# Mutations in an antibody Fv against a LysR family transcriptional regulator

The target is a LysR family transcriptional regulator from Enterobacteriaceae.

Target sequence: MSAQDRQTLSLPSLRNLQAFIAVANALSIHQAAEQLNVTPSAVSHQIASLESWMGKKLFIRSGKGVQLTPTGEKYLREVSAAMSAIGRATDQIVKEKDNAVLRVHSSPTFGSSCL

Starting Fv, numbered sequentially along each chain: VH: QVQLQQPGAELVKPGASVKLSCKASGYFDGFYPMHWVKQRPGRGLEWIGRILPLNNNIKYNEKFKSKATLTVDKPSSTAYMQLSSLTSEDSAVYYCARPPRGSRPGSDYWGQGTTLTVSS VL: QAVVTQESALTTSPGETVTLTCRSSTGAVADGGFFNWVQEKPDHLFTGLIGGNGKAFPGVPARFSGSLIGDKAALTITGAQTEDEAIYFCALIYNNAAVFGGGTKLTVL

Computed backbone of the complex, before any changes:
């Protein structure tokens, strides 16, 4: 197993990353939960799961809210860039018109009826 | 990076509705809300509301709840604000804005604004 | 509804340190609220300056810093420059909503 294969298999869950970004934007677990249409306890669990997986604290509890640690600030920058890159790649594929390569893998009806 | 493009001007009649657009030139990240802001000459900024494209979660300023309707069209990377029952009090510059992204500031966090004129 | 209050105008000189303040009428800061700061220059050019962590956004000059003490946010410009002449708005972020202050006109003479 190559080092690249191990790195590809060693990723945090996307759901936990979404919770991380939402909490980082709102600086509040409750506000992030409202934005994501989930419970505050679900968001708390997702953040705790991510921090346990990394072995690093990303947030500091601050009485009524939360703040990013310096590690959390660095991670937010990198994760936001990575999630944007994935979204751009996906969006480009979704917006592409049908090409000759797709005809090899699709029925004649697909090639003639859309996009 | 991501730029927010708005039409420069719209001219409409009282009582009509208008749908203002805000198009992201790049990827329309669903994790960051789109805010809408009103500015009239000599007056400050009024927050109208925001929409989270990920799940269409919307929050309105109560002053605008019956005036404005926020939507997004993810495939076209475009946010919309519809203003209804227009009066001269709705004549203003309207901005869309997003918070800065974590590691990459966009070249613009604010659209250039659409000047809406409501005139008979 | 929250009310956000700012100085209407301040005057400073190049090289001086100036502090702009922003406060909420509701005690929202004690309840997890925070302020963002935005600069408006003459051509309706809006630039985000300070986020909720009190840090300047990337690309913002290092002379800009934010703080939050009690129910007041502060924007500090350490060593003001003539190009800092602008209107500065704060926005209270609380309960998934935003409320803008009236803006502070900073004059640099």

All structures, and all judgments of whether a mutation strengthens, weakens or preserves binding, are computed rather than measured.

## Trial 1: heavy Y27S and light F34I

For the variant with heavy Y27S and light F34I, predicted binding is far worse than for the starting design. Heavy Tyr27 in CDR-H1 originally lies against target Ser84, Gly87 and Arg88, and light Phe34 in CDR-L1 rests on target Leu27. The variant cannot be placed reliably, so its contacts are unknown. Serine cannot cover a helix surface as an aromatic ring does, which may explain the loss, but neither mutation is isolated.

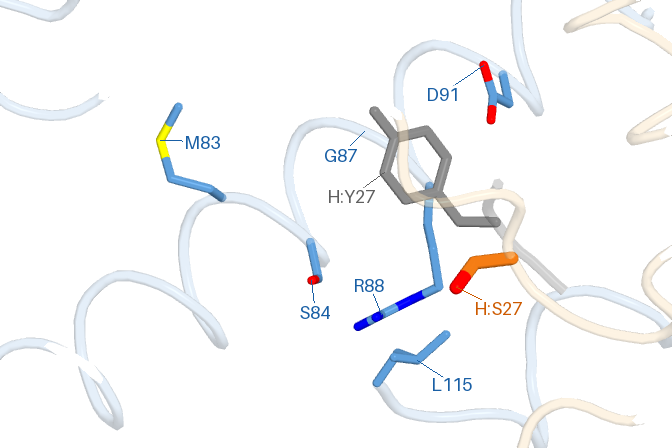
Heavy Y27S is shown with target Ser84, Gly87 and Arg88, with the old side chain in gray, the new one in orange and target residues in blue. Here and below, any dashes link polar atoms that lie close in one sampled model; only those that persist from model to model count as bonds in the text.

## Trial 2: heavy F31W, heavy S103E and light N96R

Next to the starting design, the variant with heavy F31W, heavy S103E and light N96R is predicted to bind far worse. Heavy Phe31 sits against target Gln18, Ile21 and Met83, light Asn96 in CDR-L3 hydrogen-bonds to target Gln31, Glu34 and Gln35, and heavy Ser103 has no stable contact. No dependable pose emerges for the variant. Tryptophan and arginine may be too large for these closely fitted sites.

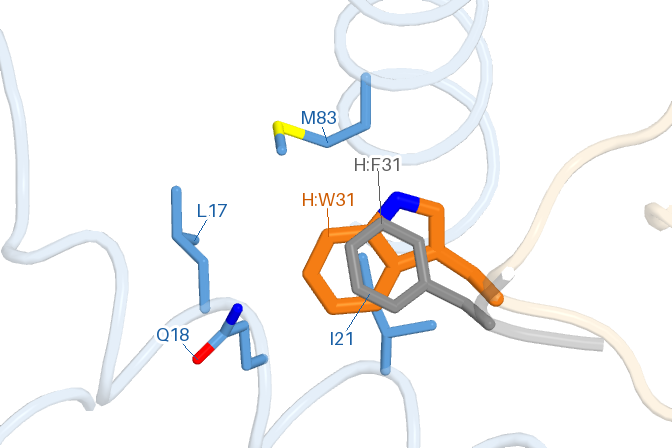
Heavy F31W is shown with target Gln18, Ile21 and Met83.

## Trial 3: heavy Y27F, heavy D29Y and light G32S

The binder bearing heavy Y27F, heavy D29Y and light G32S is predicted to engage the target less tightly than the starting design. The mutations remove the hydroxyl of heavy Tyr27, replace the heavy Asp29 that hydrogen-bonds to target Ser84, and add a side chain where light Gly32 grazes target Lys64. The resulting pose is uncertain. A bulky ring may fit poorly in place of aspartate, although any of the mutations could be responsible.

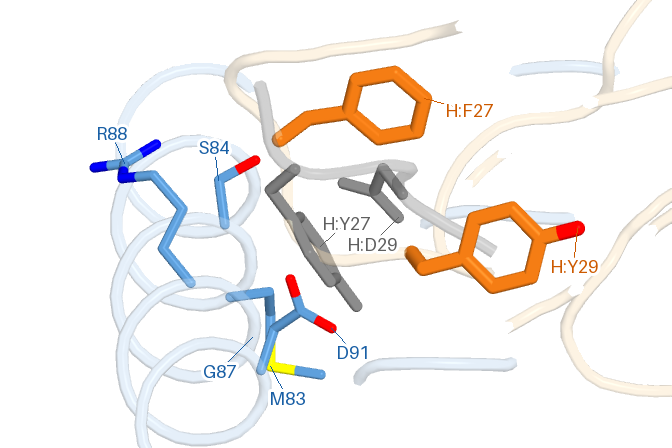
Heavy Y27F and D29Y are shown near target Ser84, Gly87 and Arg88, with the variant laid onto the earlier pose.

## Trial 4: heavy G30R and light I93Q

When heavy G30R and light I93Q are introduced into the starting design, predicted binding improves. Heavy Gly30 has no lasting contact, whereas arginine reaches from CDR-H1 to form a salt bridge with target Asp91. Light position 93 stays off the target either way. Hydrogen bonds from the heavy Pro75 backbone to target Lys95 and from heavy Arg101 to target Ser84 disappear. The new charge pair is the likeliest source of the gain, though it is not tested alone. Both mutations carry forward in what becomes the best design so far.

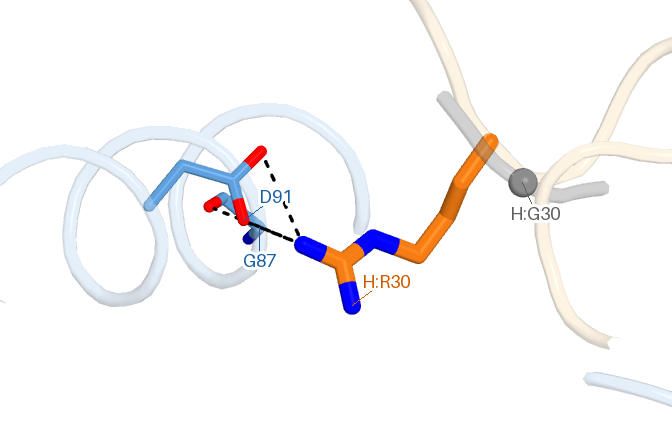
Heavy G30R is shown with target Gly87 and Asp91.

## Trial 5: heavy R101V and heavy P105V

With heavy R101V and P105V, both in CDR-H3, predicted binding is roughly preserved. Heavy position 101 gives up its contact with target Ser80, while valine at heavy 105 meets target Leu76 and Arg77, which proline did not steadily reach. The two effects may cancel, and neither mutation is kept.

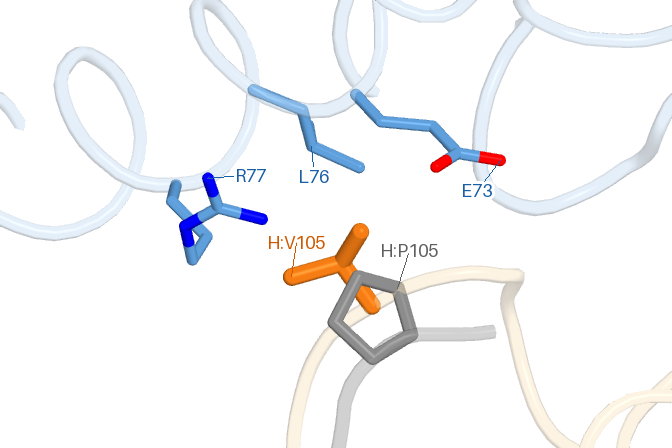
Heavy P105V is shown with target Glu73, Leu76 and Arg77.

## Trial 6: heavy R50N and heavy S103N

The prediction for heavy R50N with heavy S103N is a loss of binding relative to the best design so far. Shortening heavy Arg50 in CDR-H2 removes a light touch on target Gln35. Heavy position 103 moves from skimming target Leu68 and Leu76 to lying against target Leu27.

Nearby, heavy Asn57 trades its packing against target Gln35 and its hydrogen bond to target Asn37 for a bond to the Gln35 backbone. A backbone hydrogen bond to target Gln31 also passes from light Asn95 to light Gly32. This disturbed polar network may account for the decline, and the variant is dropped.

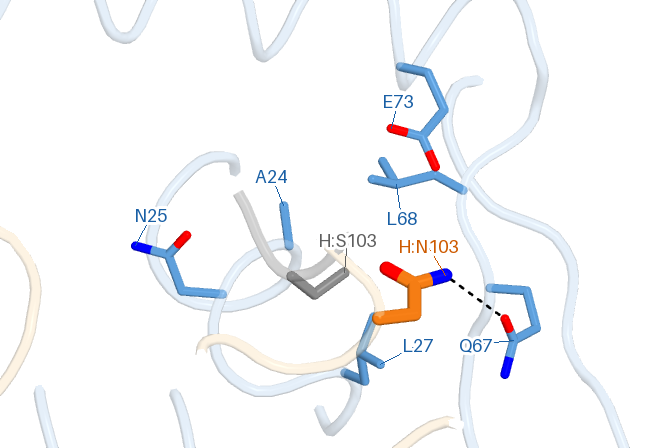
Heavy S103N is shown with target Asn25, Leu27 and Leu68.

## Trial 7: heavy N57I, light D31S and light N96H

For the variant with heavy N57I, light D31S and light N96H, the modelled interface binds far worse than that of the best design so far. Heavy Asn57 normally hydrogen-bonds to the backbone of target Glu34 and to target Asn37, light Asp31 pairs with target Lys64, and light Asn96 bonds to target Gln31, Glu34 and Gln35.

The variant has no reliable placement. Isoleucine offers no side-chain hydrogen bonds, serine has no charge, and histidine presents its polar atoms differently from an amide, so each could contribute.

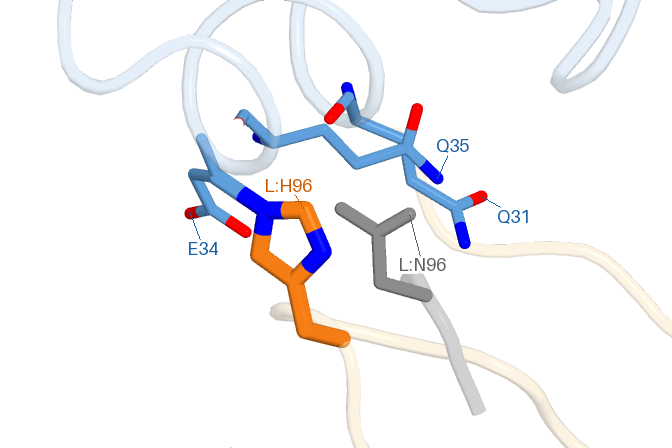
Light N96H is shown with target Gln31, Glu34 and Gln35.

## Trial 8: heavy R104K and light Y94V

Next to the best design so far, the variant with heavy R104K and light Y94V is expected to bind worse. Heavy position 104 makes no stable contact with either side chain, and light position 94 loses only a marginal one with target Gln31. Elsewhere, heavy Tyr32 lets go of target Ile21 and Ser80, and light Asn95 loses its backbone hydrogen bond to target Gln31. The effect may be indirect, through loop shape, and neither mutation is adopted here.

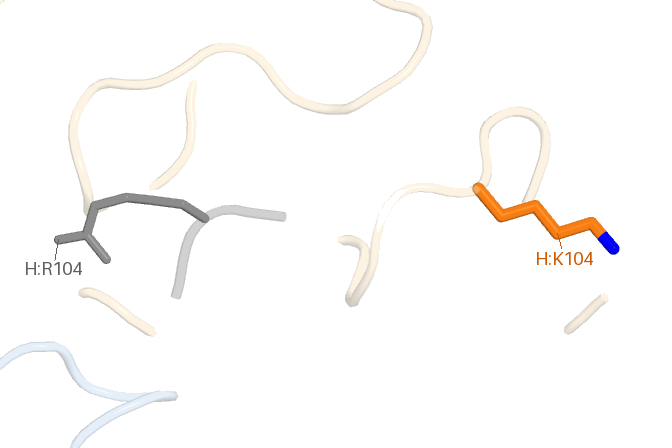
Heavy R104K is shown with the old binder laid onto the new pose and no target residue close enough to draw.

## Trial 9: heavy Y32T, heavy N55L and heavy R101H

The binder bearing heavy Y32T, N55L and R101H is predicted to engage the target less tightly than the best design so far, and it docks differently. Heavy Tyr32 contacts target Ile21 and Asn25 and hydrogen-bonds to target Ser80, whereas threonine only rests against Ser80. Leucine at heavy 55 exchanges a hydrogen bond to the target Gln35 backbone for packing against target Ala22 and Gln35. Heavy position 101 shifts from target Ser80 to Arg77. The new packing apparently fails to make up for the lost ring and hydrogen bonds, so the variant is discarded.

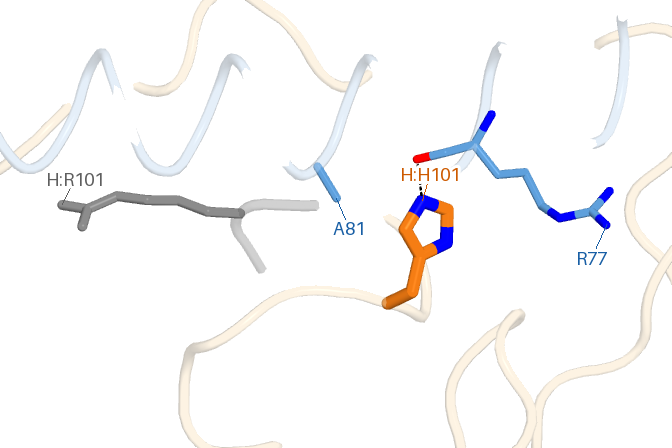
Heavy R101H is shown with target Arg77 and Ala81, with the old binder laid onto the new pose.

## Trial 10: heavy F31L, heavy R101H and light Y94K

When heavy F31L, heavy R101H and light Y94K are introduced into the best design so far, predicted binding holds about steady. Leucine at heavy 31 keeps the contacts with target Gln18, Ile21 and Met83, and its backbone hydrogen-bonds to target Asn25. This suggests that the site needs a suitably sized hydrophobic group, not necessarily a ring. Heavy His101 leaves target Ser80 to contact and hydrogen-bond with Asn25, while light Lys94 brushes target Gln31 as tyrosine did. None of the mutations is retained.

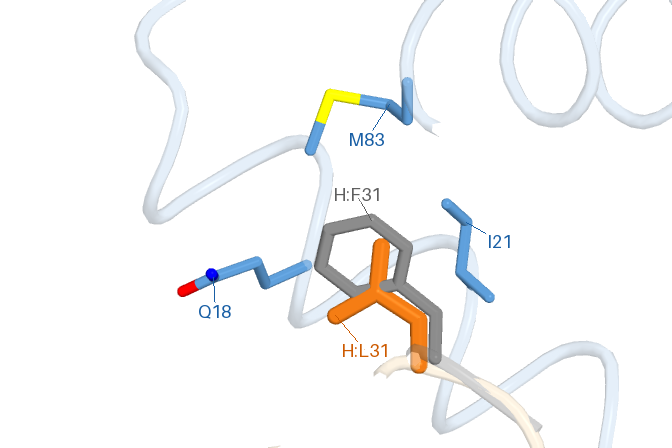
Heavy F31L is shown with target Gln18, Ile21 and Met83.

## Trial 11: heavy R101V, light F34N and light N95K

With heavy R101V, light F34N and light N95K, predicted binding is enhanced over the best design so far. Heavy position 101 moves from target Ser80 to Asn25. Light Asn34 only skims target Ala26 and Leu27, where phenylalanine lay against Leu27. Light Lys95 sits loosely by target Gln31 and Glu34, and the backbone hydrogen bond to Gln31 now comes from light Gly32. Light Asn96 no longer presses against target Gln35.

These contacts do not clearly explain the gain, and R101V brought no net benefit alongside P105V in trial 5. The ring at light 34 does appear dispensable, which points suspicion in trial 1 toward heavy Y27S. All three mutations carry forward.

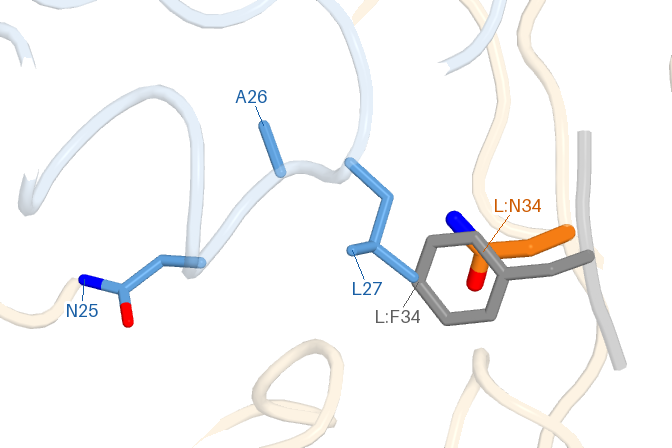
Light F34N is shown with target Asn25, Ala26 and Leu27.

## Trial 12: heavy Y32N, heavy N57R and light K55Y

The prediction for heavy Y32N, heavy N57R and light K55Y is a large loss of binding against the best design so far. Asparagine at heavy 32 keeps only a faint contact with target Asn25, losing target Ile21 and Ser80. Tyrosine at light 55 in CDR-L2 gives up the lysine's salt bridge to target Glu73.

Heavy Arg57 keeps the hydrogen bonds to the target Glu34 backbone and Asn37 but leaves target Gln35. Both it and heavy Arg50 form salt bridges with Glu34, while heavy Lys59 loses its own. Light Asp31 parts from target Lys64, and light Gly32 from target Gln31. The new charge pairs seem to displace an existing one without offsetting the other losses, and the variant is set aside.

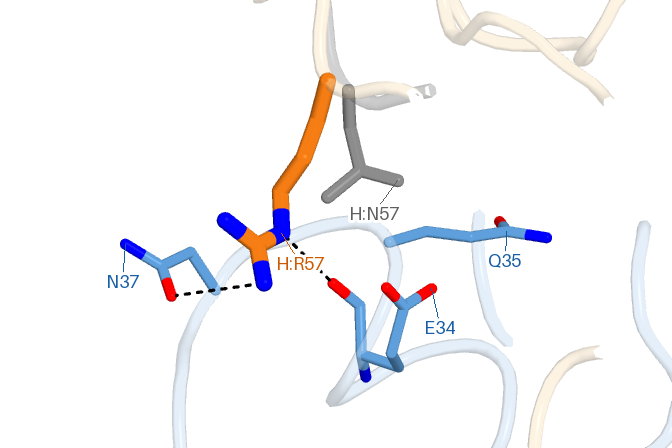
Heavy N57R is shown with target Glu34, Gln35 and Asn37.

## Trial 13: heavy F28I, heavy P99I and heavy R104K

For the variant with heavy F28I, P99I and R104K, the modelled interface binds better than that of the best design so far. None of the new side chains has a steady target contact, and heavy position 104 loses a slight one with target Ser80. Heavy Val101, however, now nestles against target Ala26 and Leu27, while heavy Tyr32 releases target Ile21 and Ser80.

Replacing the rigid heavy Pro99 may let CDR-H3 settle onto this hydrophobic patch, though no variant isolates that effect. R104K and the same Tyr32 losses also accompanied the decline in trial 8, so neither seems decisive alone. All three mutations are kept.

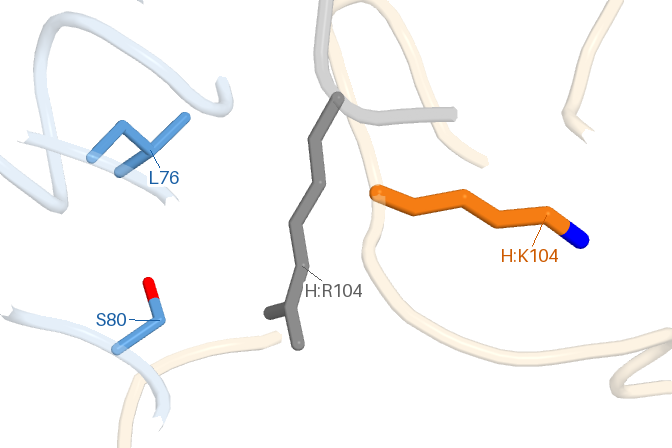
Heavy R104K is shown with target Leu76 and Ser80.

## Trial 14: heavy F31N, heavy P33L and heavy N57H

Next to the best design so far, the variant with heavy F31N, P33L and N57H is predicted to bind far worse. It puts a small polar group where heavy Phe31 covers target Gln18, Ile21 and Met83, and enlarges heavy Pro33 at the edge of target Gln35. It also replaces the heavy Asn57 amide that bonds to target Glu34 and Asn37. No trustworthy pose results. Lost hydrophobic contact and disrupted hydrogen bonding are both plausible causes, and the mutations are not kept.

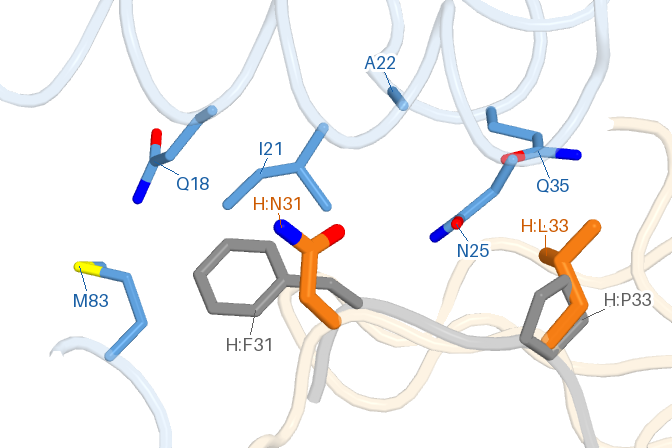
Heavy F31N and P33L are shown near target Gln18, Ile21, Gln35 and Met83, with the variant laid onto the earlier pose.

## The final design

The best design overall comes from trial 13. It carries heavy F28I, G30R, P99I, R101V and R104K with light F34N, I93Q and N95K. It is predicted to bind far better than the starting design, with a confidently modelled interface.

Final sequence: VH: QVQLQQPGAELVKPGASVKLSCKASGYIDRFYPMHWVKQRPGRGLEWIGRILPLNNNIKYNEKFKSKATLTVDKPSSTAYMQLSSLTSEDSAVYYCARIPVGSKPGSDYWGQGTTLTVSS VL: QAVVTQESALTTSPGETVTLTCRSSTGAVADGGNFNWVQEKPDHLFTGLIGGNGKAFPGVPARFSGSLIGDKAALTITGAQTEDEAIYFCALQYKNAAVFGGGTKLTVL

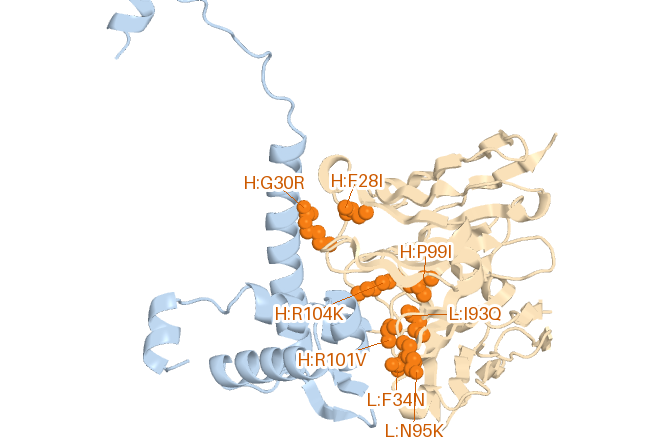
The final complex is shown with the target in pale blue, the binder in pale orange and side chains that differ from the start as orange spheres.

## What the target wants from a binder

Because every trial combines mutations, preferences at single positions are inferences. In CDR-H1, the predictions favor tyrosine at heavy 27 against target Ser84, Gly87 and Arg88, and arginine at heavy 30 opposite target Asp91. They favor phenylalanine or leucine at heavy 31 against target Gln18, Ile21 and Met83, and tyrosine at heavy 32 beside target Asn25.

Around target Gln31, Glu34, Gln35 and Asn37, they favor compact hydrogen-bonding amides at heavy 55, heavy 57 and light 96. Lysines at heavy 59 and light 55 complement target Glu34 and Glu73. Heavy position 101 is more tolerant, with valine against target Ala26 and Leu27 in the final design.

The predictions argue against replacing heavy Asn57 or light Asn96, since every variant that does so fares far worse. They also disfavor small polar residues at heavy 27, 31 and 32, tryptophan at heavy 31, and new charge pairs gained at the expense of established contacts.